# Design review: a minibinder for a DUF3303 domain-containing protein

The target was a DUF3303 domain-containing protein from the TACK group.

Target sequence: MTFGFIIFYKVKRMTPEEAQKAREEWSKFRRMTAREELAEEPGGGGVRMVGEYSHCWGMPYSGFLVVESEDLKSFHEWWHKFRELTRWYVDEVHTVISQKVEHV

Starting binder sequence: GKLSEEDSERVLDLIYDYVENGGSISVSELFRRLIEIAGDNVDVSDDVLVMNIRHDGIPFSVVVSSRPISEEEVRARLKDDKDYMLFLVFEDN

Co-folded model of the target and the binder:
């Protein structure tokens, strides 16, 4: 069973220097997430970031992420790292948890 | 109030088991068990349960709803935490 996670986020107003730092930190985190996905561990090695979207027109968010995992505890560990990294510039995070539809 | 680290882990484990096992217990029983763990630290009204979690030192709210709920209503129920996780739990009966 694969779970899907939609993570809506709001960023604070930032100076250009802060925005550049945030982008660099986020880029490193994305690469770490991708490296952990490729790890050959039982259960798929954690989480996969399957989409990253800027702007939520008609909604009060800066953007959202789409993440997948077969294991809710693996997602929770990833989410902890995500929040630790981003808390200084992401003011709010709203996560919706769902089940991915599998087609035969 | 916020749940202790231990009670936070217990409610998260319970919710995760419920979601992963395809509703092996009823929604009413899930709510009853969550309330039993959370005690005075849970806000329950109109089929929506809100708990303030602390897990590994990170605070966030957990919202469990047995009905569709708008973002505006969720925000109105949140106290101090701006981070939340929403679990929609329906029985298919």
């Amino acid at each position: 069973m694969t779970f899907g996670f939609i993570i809506f986020y709001k960023v604070k107003r930032m100076t250009p220097e802060e925005a550049q730092k945030a982008r660099e930190e986020w880029s490193k985190f994305r690469r770490m997430t991708a490296r952990e996905e490729l790890a050959e561990e039982p259960g798929g090695g954690g989480v996969r970031m399957v989409g990253e979207y800027s702007h939520c027109w008609g909604m009060p968010y800066s953007g959202f992420l789409v993440v997948e995992s077969e294991d809710l505890k693996s997602f929770h560990e990833w989410w902890h790292k995500f929040r630790e990294l981003t808390r200084w510039y992401v003011d709010e995070v709203h996560t919706v948890i769902s089940q991915k539809v599998e087609h035969v | 109030g916020k749940l202790s680290e231990e009670d936070s882990e217990r409610v998260l484990d319970l919710i995760y088991d419920y979601v992963e096992n395809g509703g092996s217990i009823s929604v009413s029983e899930l709510f009853r068990r969550l309330i039993e763990i959370a005690g005075d630290n849970v806000d329950v009204s109109d089929d929506v349960l809100v708990m303030n979690i602390r897990h590994d030192g990170i605070p966030f709210s957990v919202v469990v709803s047995s009905r569709p709920i708008s973002e505006e209503e969720v925000r109105a129920r949140l106290k101090d935490d701006k981070d939340y996780m929403l679990f929609l739990v329906f029985e298919d009966n």

Every structure and outcome here was computed, and none was measured.

## The binder's second and third strands and their connecting loop

The first mutant changed binder Asp56 to Asn, in the loop, and Phe60 to Met, in the third strand. Neither original residue had assignable contacts, because the starting design could not be placed reliably on the target. The mutant was predicted to engage the target less strongly than the start, which remained the incumbent. Its placement was also uncertain, leaving no structural explanation.

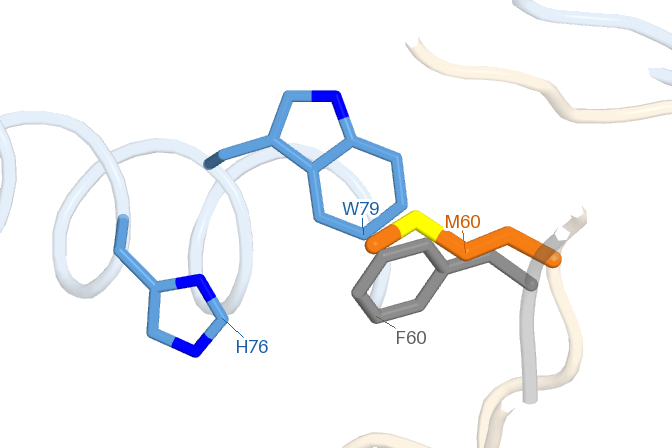
Binder Phe60 to Met, with the old side chain gray, the new one orange, and target His76 and Trp79 blue. Only one of the repeated predictions is pictured each time, with dashes for its possible hydrogen bonds; some don't hold up in repeat predictions, and the text doesn't count them.

The next mutant changed binder Ile58 to Arg, at a third-strand position with no established partners. Predicted affinity went down. The change put a charge in place of a hydrophobic side chain, but without a dependable model of the complex the cause stayed unclear.

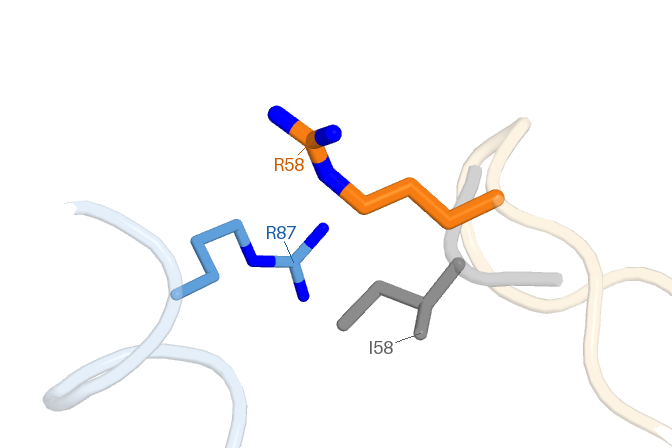
Binder Ile58 to Arg near target Arg87, with the old binder laid onto the new pose.

Binder His55 to Asp, in the second strand, came together with Asp56 to Arg, again with no known contacts beforehand. Predicted binding improved greatly, and this mutant became the incumbent. The binder now took a definite position: Asp55 hydrogen-bonded to target His76 and made a backbone hydrogen bond with His80, while Arg56 formed a salt bridge with target Glu77 and rested against His80. Reversing the charge beside Glu77 plausibly helped, although neither change was tested alone.

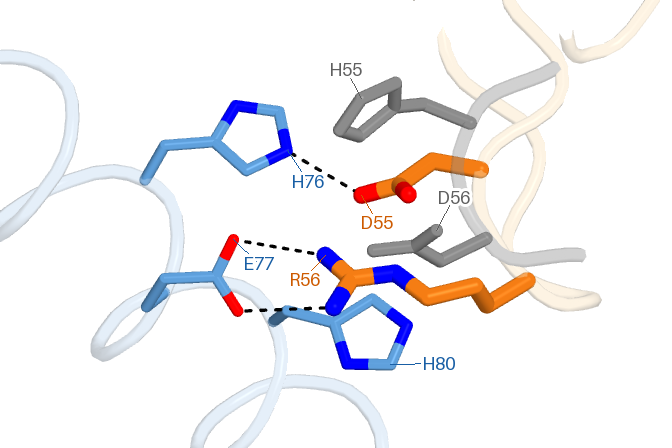
Binder His55 to Asp and Asp56 to Arg, with target His76, Glu77 and His80.

Another mutant combined binder Arg56 to Ser with Phe87 to Val, in the fourth strand. Arg56 had touched target Glu77 and His80, and Phe87 had lain against target Ile97. This variant was predicted to engage the target far less strongly than the incumbent. It no longer settled into a reliable position. Losing the salt bridge, shrinking the hydrophobic contact, or both could have been responsible.

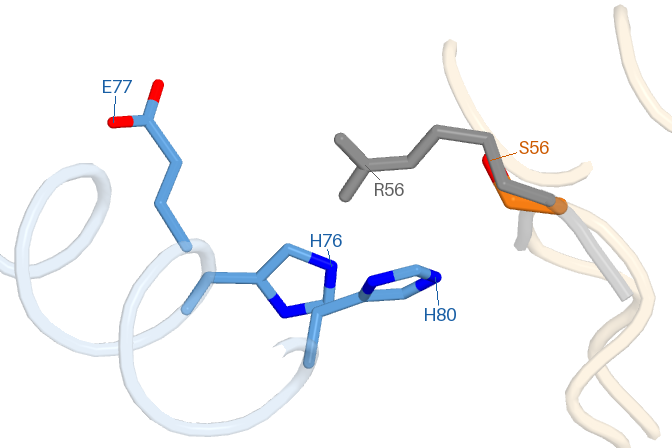
Binder Arg56 to Ser, with target His76, Glu77 and His80.

## Across the binder's sheet

Binder Asp43 to Val altered a first-strand residue that had no consistent contact with the target. Predicted affinity stayed about level, and the change was not kept. Valine found no steady partner either, suggesting that this position lay outside the interface.

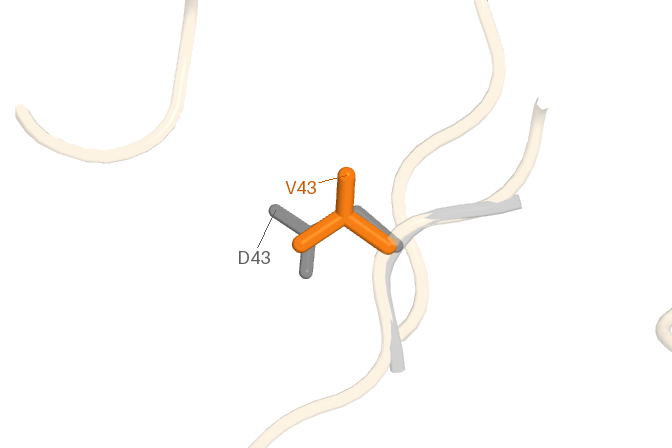
Binder Asp43 to Val, with no target residue near enough to draw.

Binder Phe60 to Tyr added a hydroxyl to a ring that had rested against target His76 and Trp79. Modelled binding deteriorated. Tyrosine retained only the Trp79 contact, while binder Ile58 gained one with target Arg83. The site may have preferred the exact shape of phenylalanine, with little room for an added polar group.

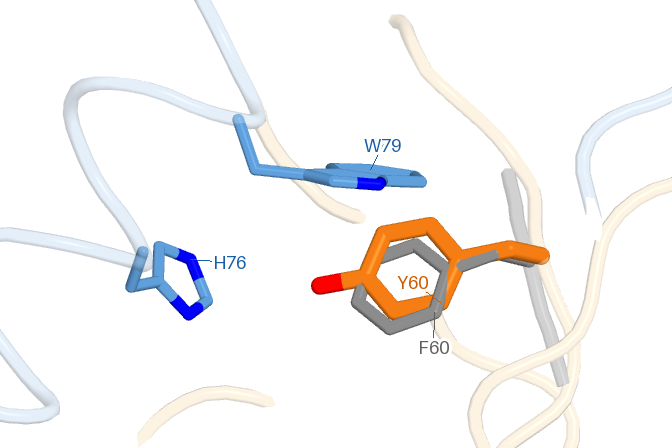
Binder Phe60 to Tyr, with target His76 and Trp79.

## The binder's third helix and the following loop

In the third helix, binder Arg75 to Lys replaced a residue that had formed a salt bridge with target Glu92 while lying near the positive charge of target Lys10. The variant was predicted to engage the target about as strongly as the incumbent, which stayed. Lysine leaned on target His94 instead, and binder Asp55 and Ile58 gained packing against target His80 and Arg83, respectively. These gains and the relief of repulsion may have offset the lost bridge.

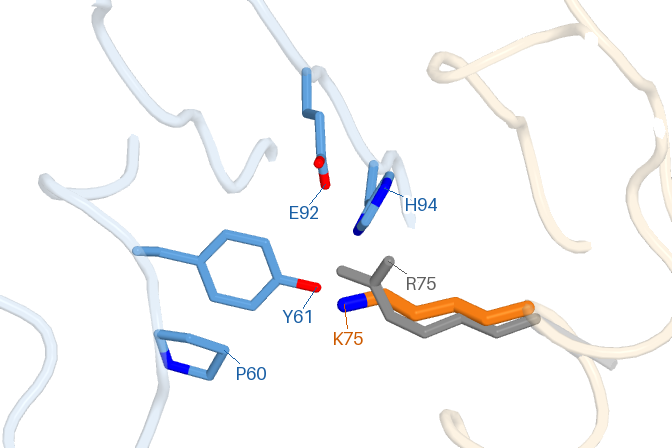
Binder Arg75 to Lys, with target Pro60, Tyr61, Glu92 and His94.

Binder Lys82 to Thr shortened a loop residue that had touched target Glu92 and made a backbone hydrogen bond with His94. Computed affinity was essentially flat, so lysine was retained. Threonine preserved both interactions and added a hydrogen bond to the backbone of target Asp91. Elsewhere, binder Ile58 reached target Arg83, and binder Met85 left target Thr95. The long, charged side chain appeared dispensable.

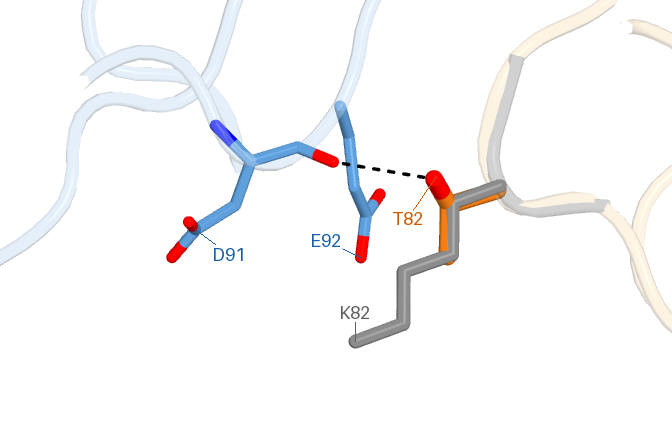
Binder Lys82 to Thr, with target Asp91 and Glu92.

Binder Glu71 to Leu, in the third helix, replaced a side chain that had hydrogen-bonded to target Tyr61 and lain against it. Predicted binding improved, and Leu71 was carried forward. The leucine only grazed target Met59 and Val96. Removing a charge from these hydrophobic surroundings may have helped, but such light contacts did not fully explain the gain.

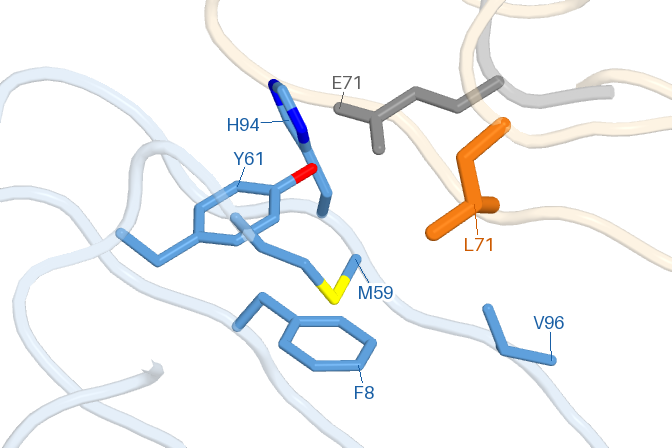
Binder Glu71 to Leu, with target Phe8, Met59, Tyr61, His94 and Val96.

## Around target Trp79

Binder Phe60 to Leu removed an aromatic ring that, in the new incumbent, lay against target Trp79. The mutant was predicted to engage the target far less strongly. Leucine still reached Trp79, and binder Asp55 gained packing against target His76, but the backbone hydrogen bond between binder Gly57 and target Arg87 disappeared. Taken with the tyrosine result, this suggested that neither hydrophobicity nor aromaticity alone could substitute for the fit of phenylalanine.

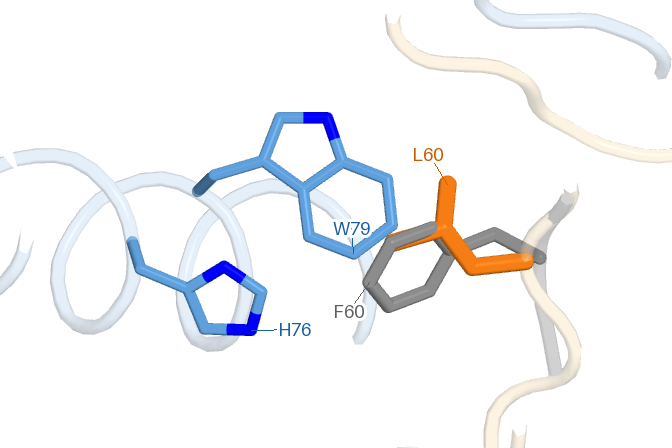
Binder Phe60 to Leu, with target His76 and Trp79.

In the fourth strand, binder Met85 to Val replaced a residue nestled against target Trp79 and Thr95. Predicted affinity fell sharply. Valine touched target Ile97 instead, and binder Asp83 gained a salt bridge with target Arg87. However, binder Ile58 left Trp79, and binder Gly57 and Lys82 lost their backbone hydrogen bonds with target Arg87 and His94. Valine was probably too short to reach the tryptophan, with effects that spread across the interface.

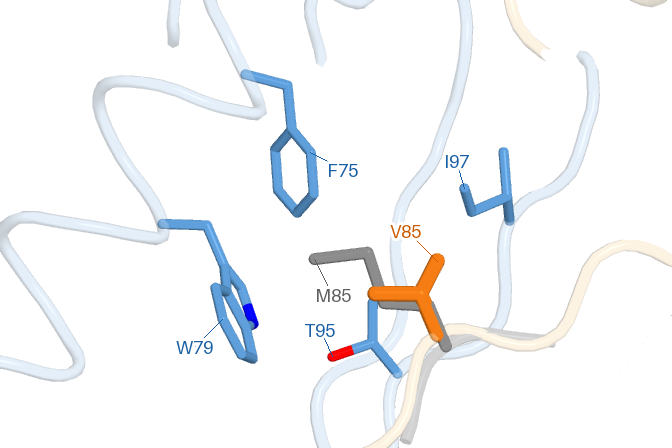
Binder Met85 to Val, with target Phe75, Trp79, Thr95 and Ile97.

## The binder's fourth strand and its partner

Binder Leu86 to Ile altered a residue that had paired, backbone to backbone, with target Thr95 and Ile97 and had touched Val96. Modelled binding weakened. Isoleucine kept the Thr95 pairing and, along with binder Leu71, now touched target His94. Binder Ile58 lost target Trp79, and binder Lys82 lost its bond to His94. Branching next to the backbone may have fitted poorly here, even though isoleucine generally suits strands.

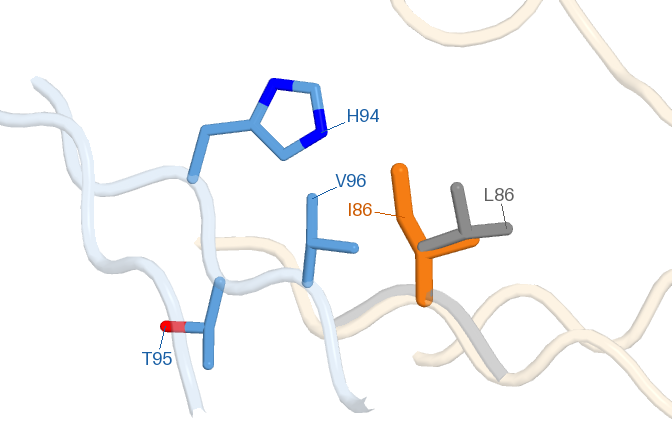
Binder Leu86 to Ile, with target His94, Thr95 and Val96.

Binder Tyr84 to Phe removed the hydroxyl from a residue that had shared backbone hydrogen bonds with target Val93 and Thr95 and rested on His94. This variant was predicted to engage the target more strongly, and it became the incumbent. Phenylalanine preserved all those contacts, and binder Arg75 also settled against His94. The hydroxyl may have been costly to bury or may have obstructed the arginine.

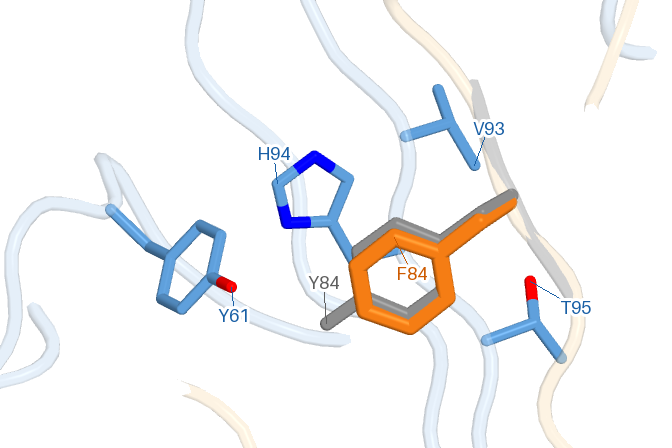
Binder Tyr84 to Phe, with target Tyr61, Val93, His94 and Thr95.

Binder Arg75 to Gln was paired with Leu86 to Tyr. Arg75 had lain against target Pro60, Tyr61 and His94, hydrogen-bonding to Tyr61, while Leu86 had paired with target Thr95 and Ile97. Computed affinity dropped steeply. Glutamine merely brushed target Tyr61 and Glu92, and the new tyrosine only skimmed His94, Thr95 and Ile97. Binder Met85 gained target Phe75, but binder Ile58 and Asp83 left target Trp79, and binder Leu12 left target His76. Disrupted strand pairing was a plausible cause, though the two changes could not be separated.

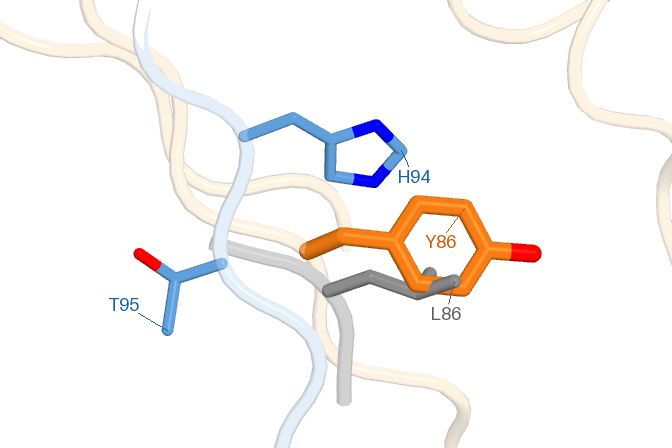
Binder Leu86 to Tyr, with target His94 and Thr95.

## Along the target's helix and neighboring strand

Binder Arg56 to Tyr came with Ile58 to Gly. Arg56 had engaged target Glu77 and His80, and Ile58 had nestled among target Trp79, His80, Arg83, Glu84 and Arg87. Predicted binding deteriorated severely. Tyrosine kept His80 but could form no salt bridge, and glycine scarcely reached Arg87. Binder Tyr16, Asp55 and Phe60 gained packing against target Lys73, His80 and His76, respectively, while binder Leu12 lost His76. Both the missing charge and the vacated space at position 58 could have contributed.

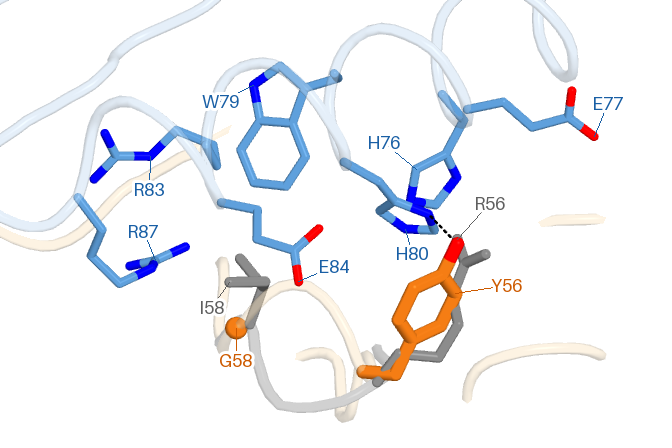
Binder Arg56 to Tyr and Ile58 to Gly, with target residues including Glu77, Trp79, His80 and Arg87.

Binder Gly57 to Ser, in the loop, was combined with Leu86 to Ile. Gly57 had made a backbone hydrogen bond with target Arg87, and Leu86 had paired with target Thr95 and Ile97. The mutant was predicted to engage the target less strongly than the incumbent. All those bonds survived. Binder Tyr16 gained target Lys73, binder Met85 gained target Phe75 and Thr95, and binder Leu12 lost target His76. These contacts explained little, and since isoleucine alone had been unfavorable earlier, serine's effect remained unknown.

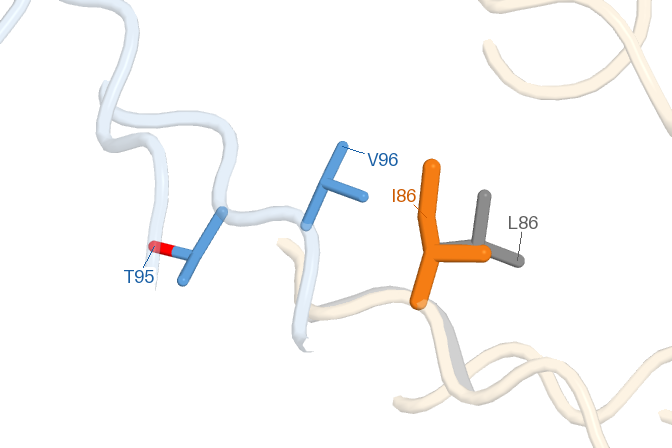
Binder Leu86 to Ile, with target Thr95 and Val96.

Binder Phe84 to Gln replaced the ring that had covered target His94, at a position paired with target Val93 and Thr95. Predicted affinity went far down. Glutamine lost the pairing and only grazed Val93. Binder Arg75 traded His94 for a salt bridge with target Glu92, and binder Lys82 and Leu12 lost target His94 and His76, which binder Leu71 and Phe60 now touched. An aromatic ring, whether tyrosine or phenylalanine, probably helped hold the strands together.

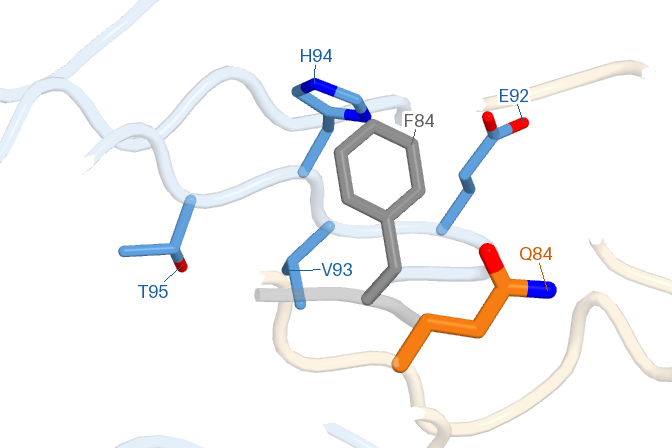
Binder Phe84 to Gln, with target Glu92, Val93, His94 and Thr95.

In the first helix, binder Asp13 to Met replaced a residue that had formed a salt bridge with target Lys73. Predicted binding persisted about unchanged, and the incumbent stayed. Methionine lay against Lys73, binder Phe60 took over from Leu12 at target His76, and binder Arg75 gained a salt bridge with target Glu92. The bridge to Lys73 seemed replaceable by packing.

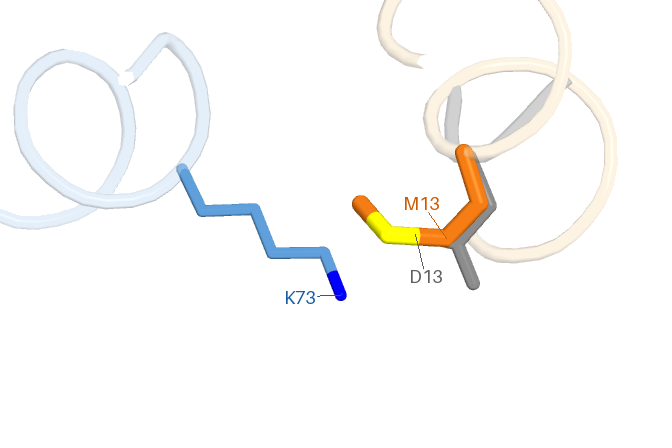
Binder Asp13 to Met, with target Lys73.

## The interface as a whole

The best design carried His55 to Asp, Asp56 to Arg, Glu71 to Leu and Tyr84 to Phe. It was predicted to bind far better than the start, with a confidently modelled interface.

Final binder sequence: GKLSEEDSERVLDLIYDYVENGGSISVSELFRRLIEIAGDNVDVSDDVLVMNIRDRGIPFSVVVSSRPISLEEVRARLKDDKDFMLFLVFEDN

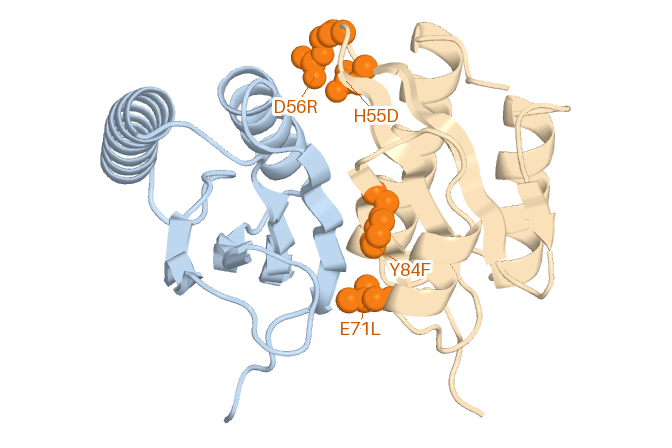
The final complex, with the target pale blue, the binder pale orange, and side chains that differ from the start as orange spheres.

Along the target's helix, the predictions favored binder Asp55 and Arg56 together, giving polar partners to target His76 and His80 and a positive charge to Glu77. Around target Trp79, they favored hydrophobic side chains of particular shapes: phenylalanine at binder position 60, the long methionine at 85 and, on less direct evidence, isoleucine at 58. Binder Leu12, Tyr16, Val19 and Glu20 covered a patch formed by target Phe3, Leu72 and His76, but were never varied.

Along the target's strand, from Val93 to Ile97, the predictions favored backbone pairing through binder positions 84 and 86, with an aromatic ring at 84, preferably phenylalanine, and leucine at 86. Nearby, they preferred leucine to glutamate at binder position 71. Binder positions 13, 43, 75 and 82 each tolerated the single change tried there.

The predictions argued against shortening the side chains around target Trp79, adding a hydroxyl at binder position 60, branching next to the backbone at 86, and exchanging the ring at 84 for a flexible polar side chain.